# Mutations at a designed antibody interface with an Arm DNA-binding domain protein

The target was an Arm DNA-binding domain-containing protein from Sinorhizobium. Its site spanned strands bearing charged and aromatic side chains, an adjoining loop and a helical surface. All structures and binding effects described here were predicted by computation, and none was measured.

Target sequence: MPINKLSDKQVRGIKKPGNHADGGNLYLRVRENGSKSFIVKATIDKNQREWTIGSYGSEEHQFSLAEARKRRDEIMAHLG

Starting antibody Fv: VH: EVQLVQSGAEVKKPGESLKISCKGSGYTFTDHDMHWVRQAPGQRLEWMGSINTEIGQLAYNQKFKDRFVFSLDTSVSTAYLQISSLKAEDTAVYYCARDLNTTFAYWGQGTTVTVSS VL: DIQMTQSPSSVSASVGDRVTITCSASQGSSSWFNWYQQKPGKAPKLLIYHASNLQSGVPSRFSGSGSGTDFTLTISSLQPEDFATYYCQYLILMRATFGGGTKLEIK

A model of the two together, with the target as the first chain:
């Protein structure tokens, strides 16, 4: 399955609300107000579960695409 | 500035119910899960559970699955902890804490609950 | 889920001493391990996050180390204001576990 499908340019520029897949269970969530966050979605015992990584950005405690991917890998390893 | 402000202290009798509020401000409420932590007098911190503030997904410490209900009103950026059928052992300080990047950097001031006959 | 063993449960030390507090987890990843300080009547305060990162505003005499399942909080030179209870915490996937706490008393 494809992984790392988004580019940094896309993450910075996407404005359409919704979940935009990066692959590997990582999504960029864009809200109606334009805010962006990274989430992980996975199926556990036949139920879709979702976990927030954090806000997209370059400020303290925000996440770049690369940082979100590293966190996704850690989360998926924990689930695995 | 990020703040979590909890409702005031409660004095209750066994068998009653209560609902504690935790209002978040200074951030996008739905970007951060909310956790509830209990501390009985002189005791350790005890994680009770959490709620995803975007979709309402719950996680409970099994100990607290029965009489403790987490809920939200996102229109006022508020999380709630409801406790039913109160018992003397529910006497504690109850904290809310905001989850950011797997840390609790921001906590509510705590709500002291006293249950006595 | 994750079991946490924090030690010691209490410690007495003098100003200027080096104090070490440890936590062991039944499983671990340094990315999910935090340390908190709590003073009487107050909410806990984050000191160290993800095993070794110093939270903004926390004095540099506090440090964290460890990996895998064993983690350490060190105060390099104890000050009078460090009298408090310290908790380790494991937090991932909306779930958390706190250690039993270490009460630090100043001699």
């Amino acid at each position: 399955m494809p992984i790392n499908k988004l580019s940094d340019k896309q993450v910075r520029g996407i404005k359409k609300p919704g979940n935009h897949a990066d692959g590997g269970n990582l999504y960029l969530r864009v809200r109606e107000n334009g805010s962006k966050s990274f989430i992980v979605k996975a199926t556990i015992d036949k139920n879709q579960r979702e976990w927030t990584i954090g806000s997209y950005g370059s400020e303290e405690h925000q996440f770049s695409l690369a940082e979100a991917r590293k966190r996704r890998d850690e989360i998926m390893a924990h689930l695995g | 500035e990020v703040q979590l402000v909890q409702s005031g202290a409660e004095v209750k009798k066994p068998g009653e119910s209560l609902k504690i509020s935790c209002k978040g401000s200074g951030y996008t409420f739905t970007d951060h899960d909310m956790h509830w932590v209990r501390q009985a007098p002189g005791q350790r911190l005890e994680w009770m559970g959490s709620i995803n503030t975007e979709i309402g997904q719950l996680a409970y410490n099994q100990k607290f699955k029965d009489r403790f209900v987490f809920s939200l009103d996102t229109s006022v950026s508020t999380a709630y902890l409801q406790i039913s059928s109160l018992k003397a052992e529910d006497t504690a300080v109850y904290y809310c804490a905001r989850d950011l990047n797997t840390t609790f950097a921001y906590w509510g001031q705590g709500t002291t609950v006293t249950v006595s006959s | 889920d994750i079991q946490m063993t924090q030690s010691p449960s209490s410690v007495s030390a003098s100003v200027g001493d080096r104090v070490t507090i440890t936590c062991s987890a039944s499983q671990g990843s340094s990315s999910w391990f935090n340390w908190y300080q709590q003073k009487p009547g107050k909410a806990p305060k984050l000191l160290i996050y993800h095993a070794s990162n110093l939270q903004s505003g926390v004095p540099s005499r506090f440090s964290g180390s460890g990996s895998g399942t064993d983690f350490t909080l060190t105060i390099s030179s104890l000050q009078p204001e460090d009298f408090a209870t310290y908790y380790c915490q494991y937090l991932i996937l909306m779930r958390a576990t706190f250690g039993g706490g270490t009460k630090l008393e100043i001699k």

Binder residues are marked HC (heavy chain) or LC (light chain), and unmarked residues belong to the target. Numbering is sequential along each chain. Each mutant was compared with the baseline, the best design up to that point.

## 1. HC T103S and LC L91I

With HC T103S and LC L91I, the binder was predicted to bind about as tightly as before. In CDR-H3, HC Ser103 gained a hydrogen bond to His61, while HC Asn101 exchanged its bond to Arg71 for bonds to the Ser55 and His61 backbone. LC position 91 made no stable contact with either side chain. Neither mutation was kept.

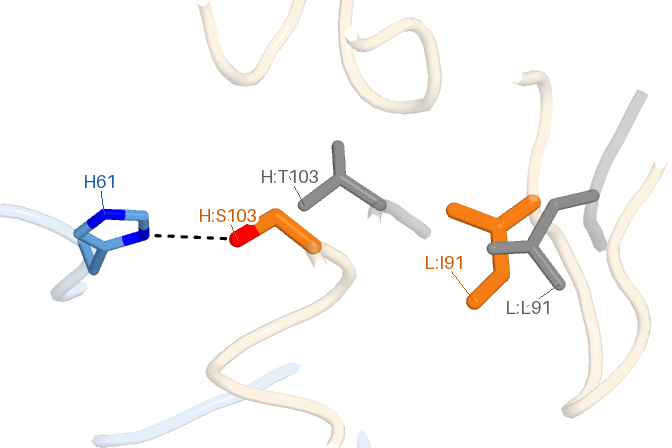
HC T103S and LC L91I with His61, showing old side chains in gray, new ones in orange and target residues in blue. Here and below, any dashes link polar atoms that lie close in one sampled model; a bond that most other predictions lack is treated as absent in the text.

## 2. HC N52D and HC L100R

Introduced into the baseline, HC N52D and HC L100R severely impaired predicted binding. HC Asn52 had grazed Glu50 and Thr52, and HC Leu100 had packed against His61. The mutant could not be placed reliably, so repulsion between the aspartate and Glu50 remained only one possible cause. Both mutations were discarded.

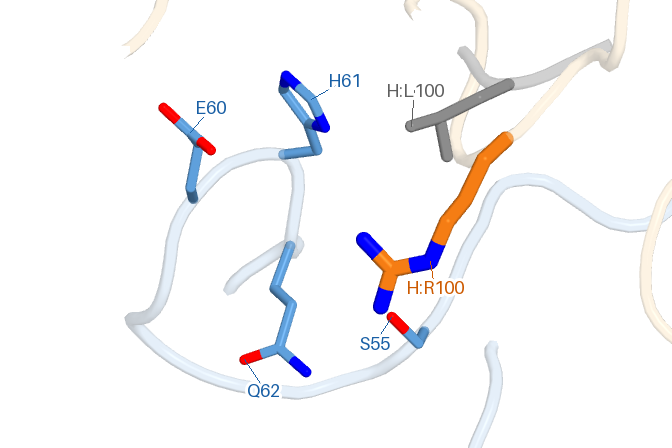
HC L100R with Ser55, Glu60, His61 and Gln62.

## 3. HC D31S, HC E54R and HC N101K

The computed effect of HC D31S, HC E54R and HC N101K was a reduction in binding. HC Asp31 and HC Glu54 had both formed salt bridges with Arg31. HC Ser31 offered only a hydrogen bond there, and HC Arg54 paired with Glu50 but crowded the like-charged Arg29. HC Lys101 bonded to the Glu60 and Gln62 backbone. Poorer charge matching plausibly contributed, and the set was dropped.

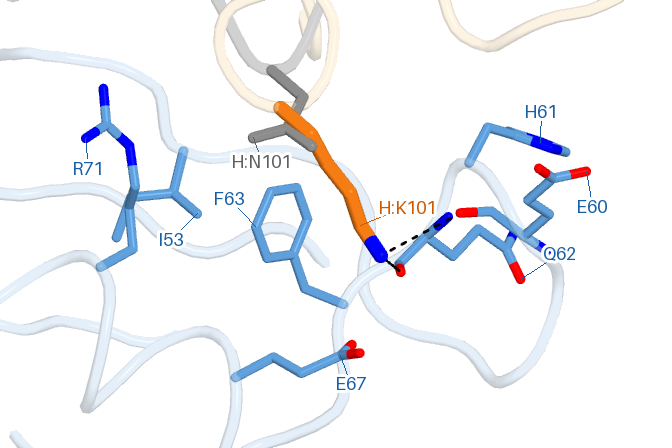
HC N101K with Glu60, Gln62, Phe63 and Arg71.

## 4. HC Q57Y and LC L93Y

Carrying HC Q57Y and LC L93Y, the binder was greatly impaired in modelled binding. HC Gln57 had lain against Arg49 and bonded to the Glu50 backbone, while LC Leu93 nestled among Trp51, His78 and Leu79. Either tyrosine may have been too bulky, but no dependable complex emerged to show this. Neither was retained.

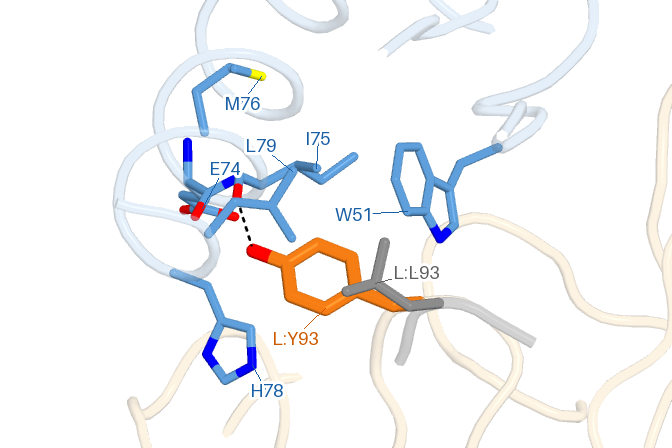
LC L93Y with Trp51, Ile75, His78 and Leu79.

## 5. HC I55D, HC Q57E and HC N101P

In the predictions, HC I55D, HC Q57E and HC N101P appeared neutral. HC Asp55 lost the isoleucine's packing against Glu50, whereas HC Glu57 traded a backbone hydrogen bond for a salt bridge with Arg49. HC Pro101 rested on Thr52 and Ile53 instead of engaging Phe63 and Arg71. Gains and losses may have cancelled, and the baseline stood.

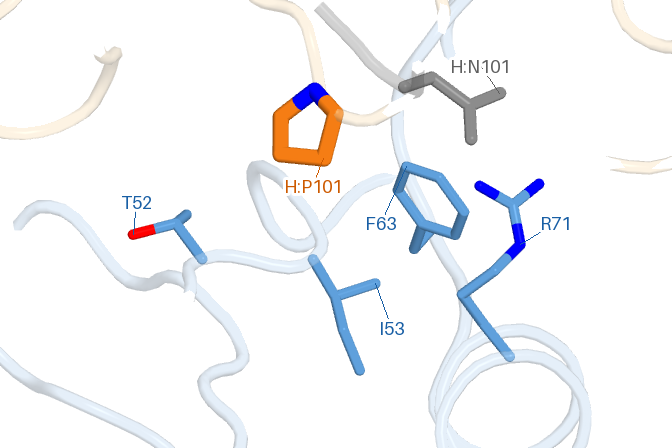
HC N101P with Thr52, Ile53, Phe63 and Arg71.

## 6. HC T103S

With HC T103S alone, predicted binding was essentially unchanged. The serine again bonded to His61, and HC Asn101 again left Arg71 for Gly54, Ser55 and His61, while LC Trp32 lost its packing on Glu74. The serine thus sufficed to rearrange the contacts, without net benefit, and was not adopted.

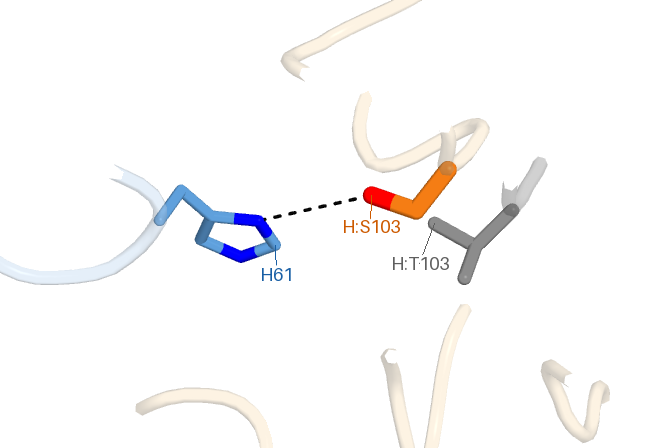
HC T103S with His61.

## 7. LC S56A

Substituted into the baseline, LC S56A did not alter computed binding. This CDR-L2 serine had only brushed Glu60, and alanine made no stable contact, suggesting that the hydroxyl contributed little at this stage. The serine stayed.

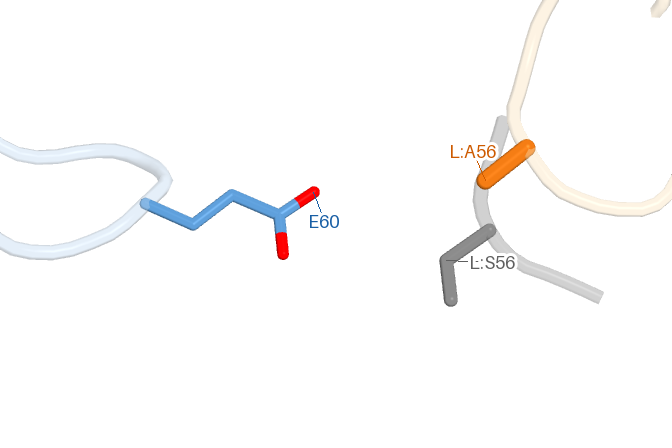
LC S56A with Glu60.

## 8. HC D31E, HC D33A and HC I55L

The predicted effect of HC D31E, HC D33A and HC I55L was neutral. The longer HC Glu31 packed against Arg31 and bonded to Ser35, replacing the aspartate's salt bridge and its bond to Ser55. HC Ala33 gave up a marginal contact with Thr52, and HC Leu55 preserved the packing on Glu50. None was carried forward.

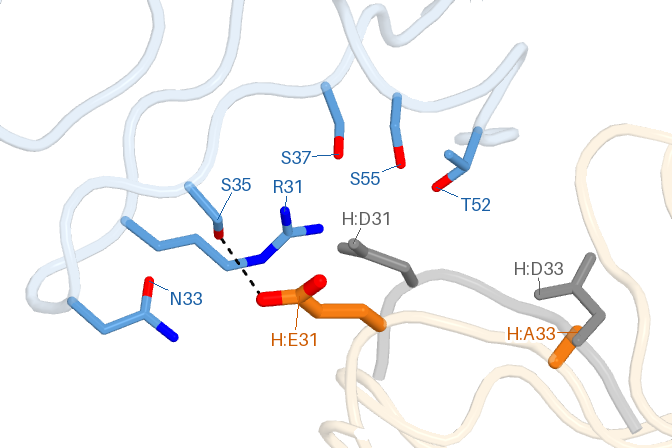
HC D31E and HC D33A with Arg31, Ser35, Thr52 and Ser55.

## 9. HC N101R

Carrying HC N101R, the binder was unchanged in modelled binding. Arginine kept the packing on Phe63 and replaced the bond to Arg71 with bonds to the Glu60 and Gln62 backbone, apparently an even exchange. The asparagine remained.

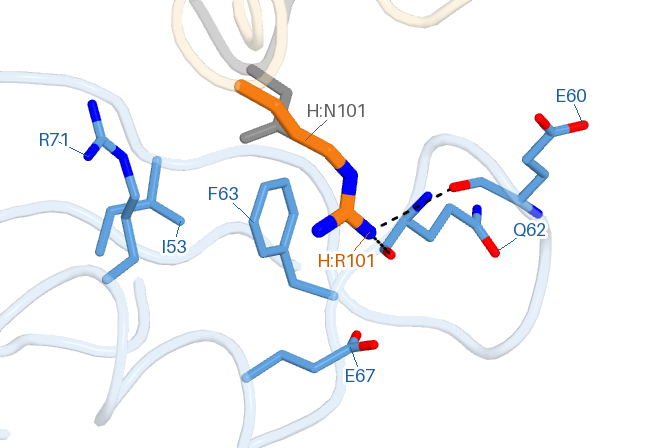
HC N101R with Glu60, Gln62, Phe63 and Arg71.

## 10. HC D33R, HC L100V and LC Y49M

By computation, HC D33R, HC L100V and LC Y49M appeared to compromise binding severely. HC Leu100 and the framework residue LC Tyr49 had both packed against His61, and HC Asp33 had skimmed Thr52. Lost packing or the charge reversal could have been responsible, but the modelled complex was too uncertain to tell. The set was rejected.

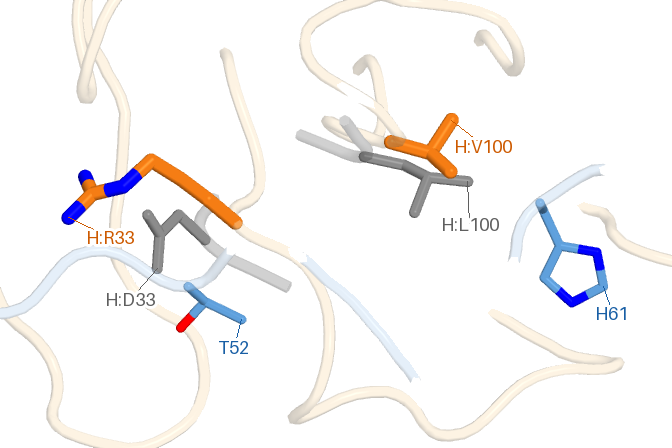
HC L100V and HC D33R with Thr52 and His61.

## 11. HC L100Y and HC T103S

With HC L100Y and HC T103S, the binder was predicted to bind more tightly. HC Tyr100 packed against His61, HC Ser103 bonded to it, and HC Asn101 moved from Arg71 towards Gly54 and Ser55. Since the serine alone had been neutral, the gain probably required the tyrosine, whose ring offers histidine a broader surface than leucine does. This mutant became the baseline.

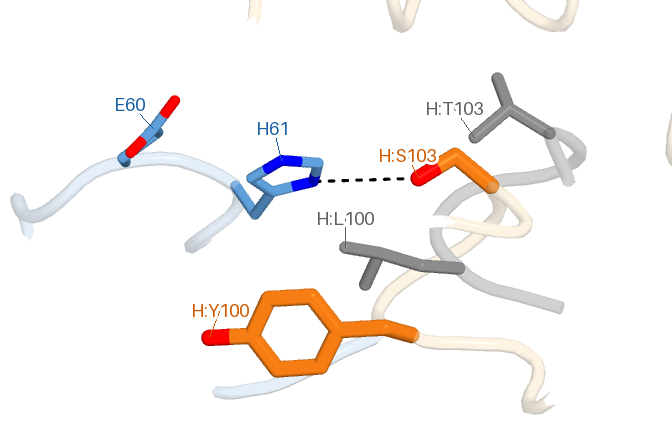
HC L100Y and HC T103S with Glu60 and His61.

## 12. HC N101L

Placed in the new baseline, HC N101L greatly impaired predicted binding. The asparagine had hydrogen-bonded to Ser55 and the His61 backbone, whereas leucine merely packed against Phe63. The binder shifted, breaking the salt bridge from HC Glu54 to Arg29 and the bond from HC Thr102 to the Ile53 backbone. Proline and arginine had been tolerated earlier, so the amide network may have mattered specifically in this remodelled loop. Asparagine was kept.

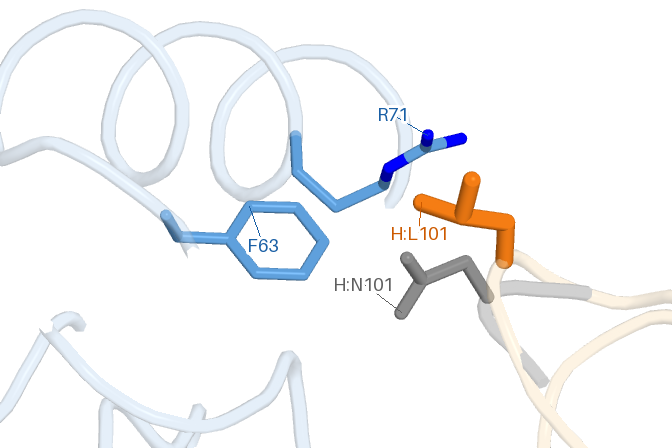
HC N101L with Phe63 and Arg71, the old binder overlaid on the new pose.

## 13. HC T102G, HC A105F and LC S31T

The computed effect of HC T102G, HC A105F and LC S31T was an improvement. LC Ser31 had only grazed Arg71 in this baseline, whereas LC Thr31 bonded to it through its backbone and also to Glu74. HC Gly102 lost the bond to Ile53, HC Phe105 made no stable contact, and HC Ser103 released His61. Better anchoring on the helix was a plausible explanation, although no mutation was isolated. All three entered the baseline.

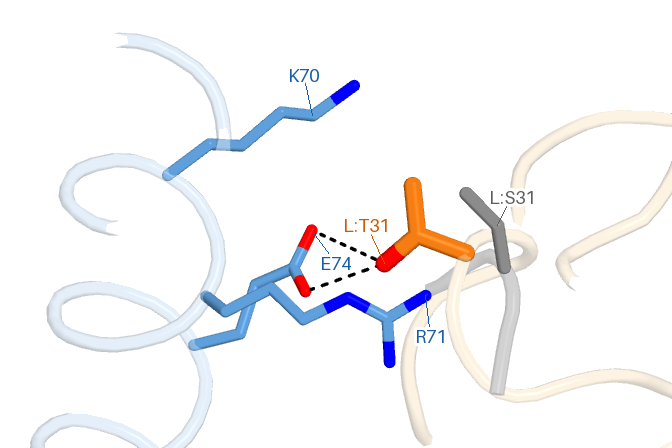
LC S31T with Lys70, Arg71 and Glu74.

## 14. LC T31Y, LC Q55H and LC M94I

Carrying LC T31Y, LC Q55H and LC M94I, the binder was strongly impaired in predicted binding. LC Tyr31 packed against Lys70 and Arg71 but lost the bond to Glu74. LC His55 preserved the glutamine's bonds to Glu60 and His61, and LC Ile94 scarcely reached Trp51, against which methionine had packed. These modest changes did not fully explain so large a loss. The baseline was retained.

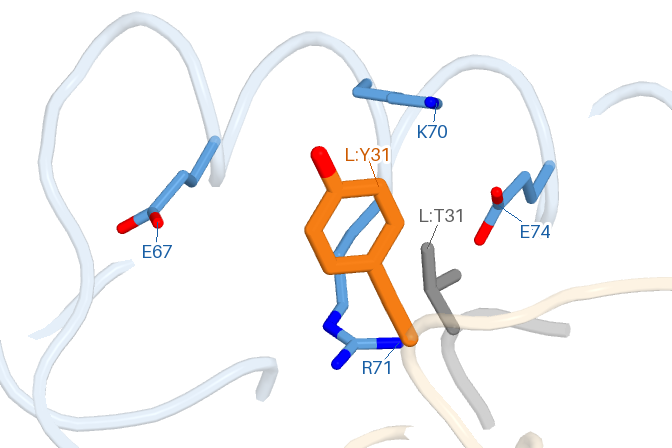
LC T31Y with Lys70, Arg71 and Glu74.

## 15. LC M94Q

In the predictions, LC M94Q appeared to boost binding. This CDR-L3 glutamine only brushed Glu50 and Trp51, giving up the methionine's packing, so the contacts did not account for the gain. The mutation was adopted.

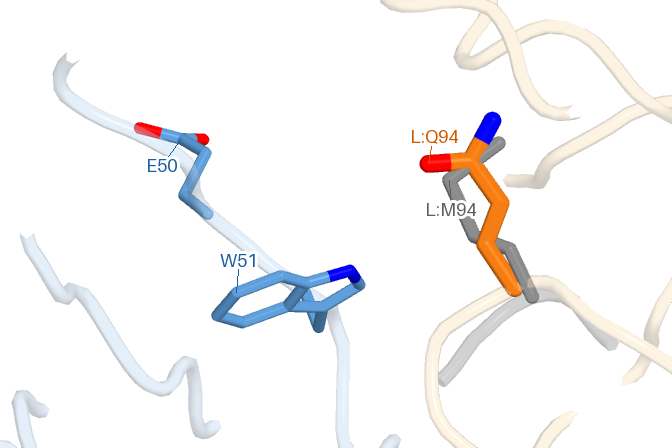
LC M94Q with Glu50 and Trp51.

## The resulting design and the preferences of the target

Mutant 15 was the best design overall, with a confidently modelled interface and much stronger predicted binding than the starting antibody. It carried HC L100Y, T102G, T103S and A105F, together with LC S31T and M94Q.

Final sequence: VH: EVQLVQSGAEVKKPGESLKISCKGSGYTFTDHDMHWVRQAPGQRLEWMGSINTEIGQLAYNQKFKDRFVFSLDTSVSTAYLQISSLKAEDTAVYYCARDYNGSFFYWGQGTTVTVSS VL: DIQMTQSPSSVSASVGDRVTITCSASQGSSTWFNWYQQKPGKAPKLLIYHASNLQSGVPSRFSGSGSGTDFTLTISSLQPEDFATYYCQYLILQRATFGGGTKLEIK

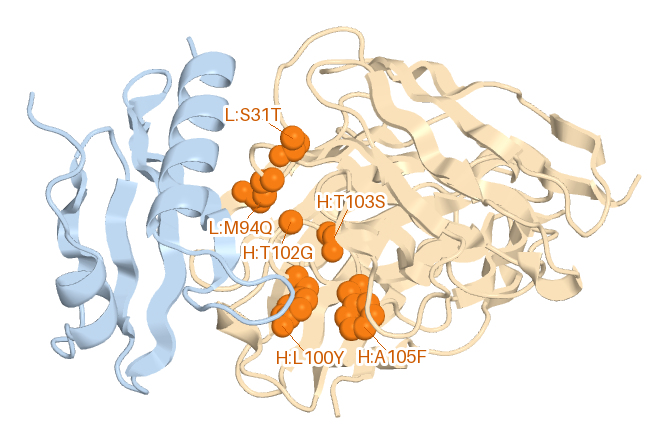
The final complex, with the target in pale blue, the binder in pale orange and the mutated side chains as orange spheres.

On the strands, the predictions favored acidic HC Asp31 and HC Glu54 facing the basic patch of Arg29 and Arg31, with HC Ile55 and HC Gln57 against Glu50 and Arg49. Around His61, they favored aromatic packing from HC Tyr100 and LC Tyr49, and a compact hydrogen-bonding side chain, HC Asn101, reaching Ser55. On the helix, the preferred design placed a small polar residue at LC position 31, LC Trp32 against Arg71, Glu74 and Ile75, and aliphatic LC Ile92 and LC Leu93 against Ile75 and His78, with the leucine also reaching Trp51 and Leu79. Glutamine was preferred to methionine at LC position 94.

The clearest mutation to avoid was HC N101L in the remodelled loop. Positive charge near Arg29, arginine or valine at HC position 100, and tyrosine at HC position 57 or LC positions 31 and 93 also accompanied predicted losses, but only in combinations, so these remained weaker warnings.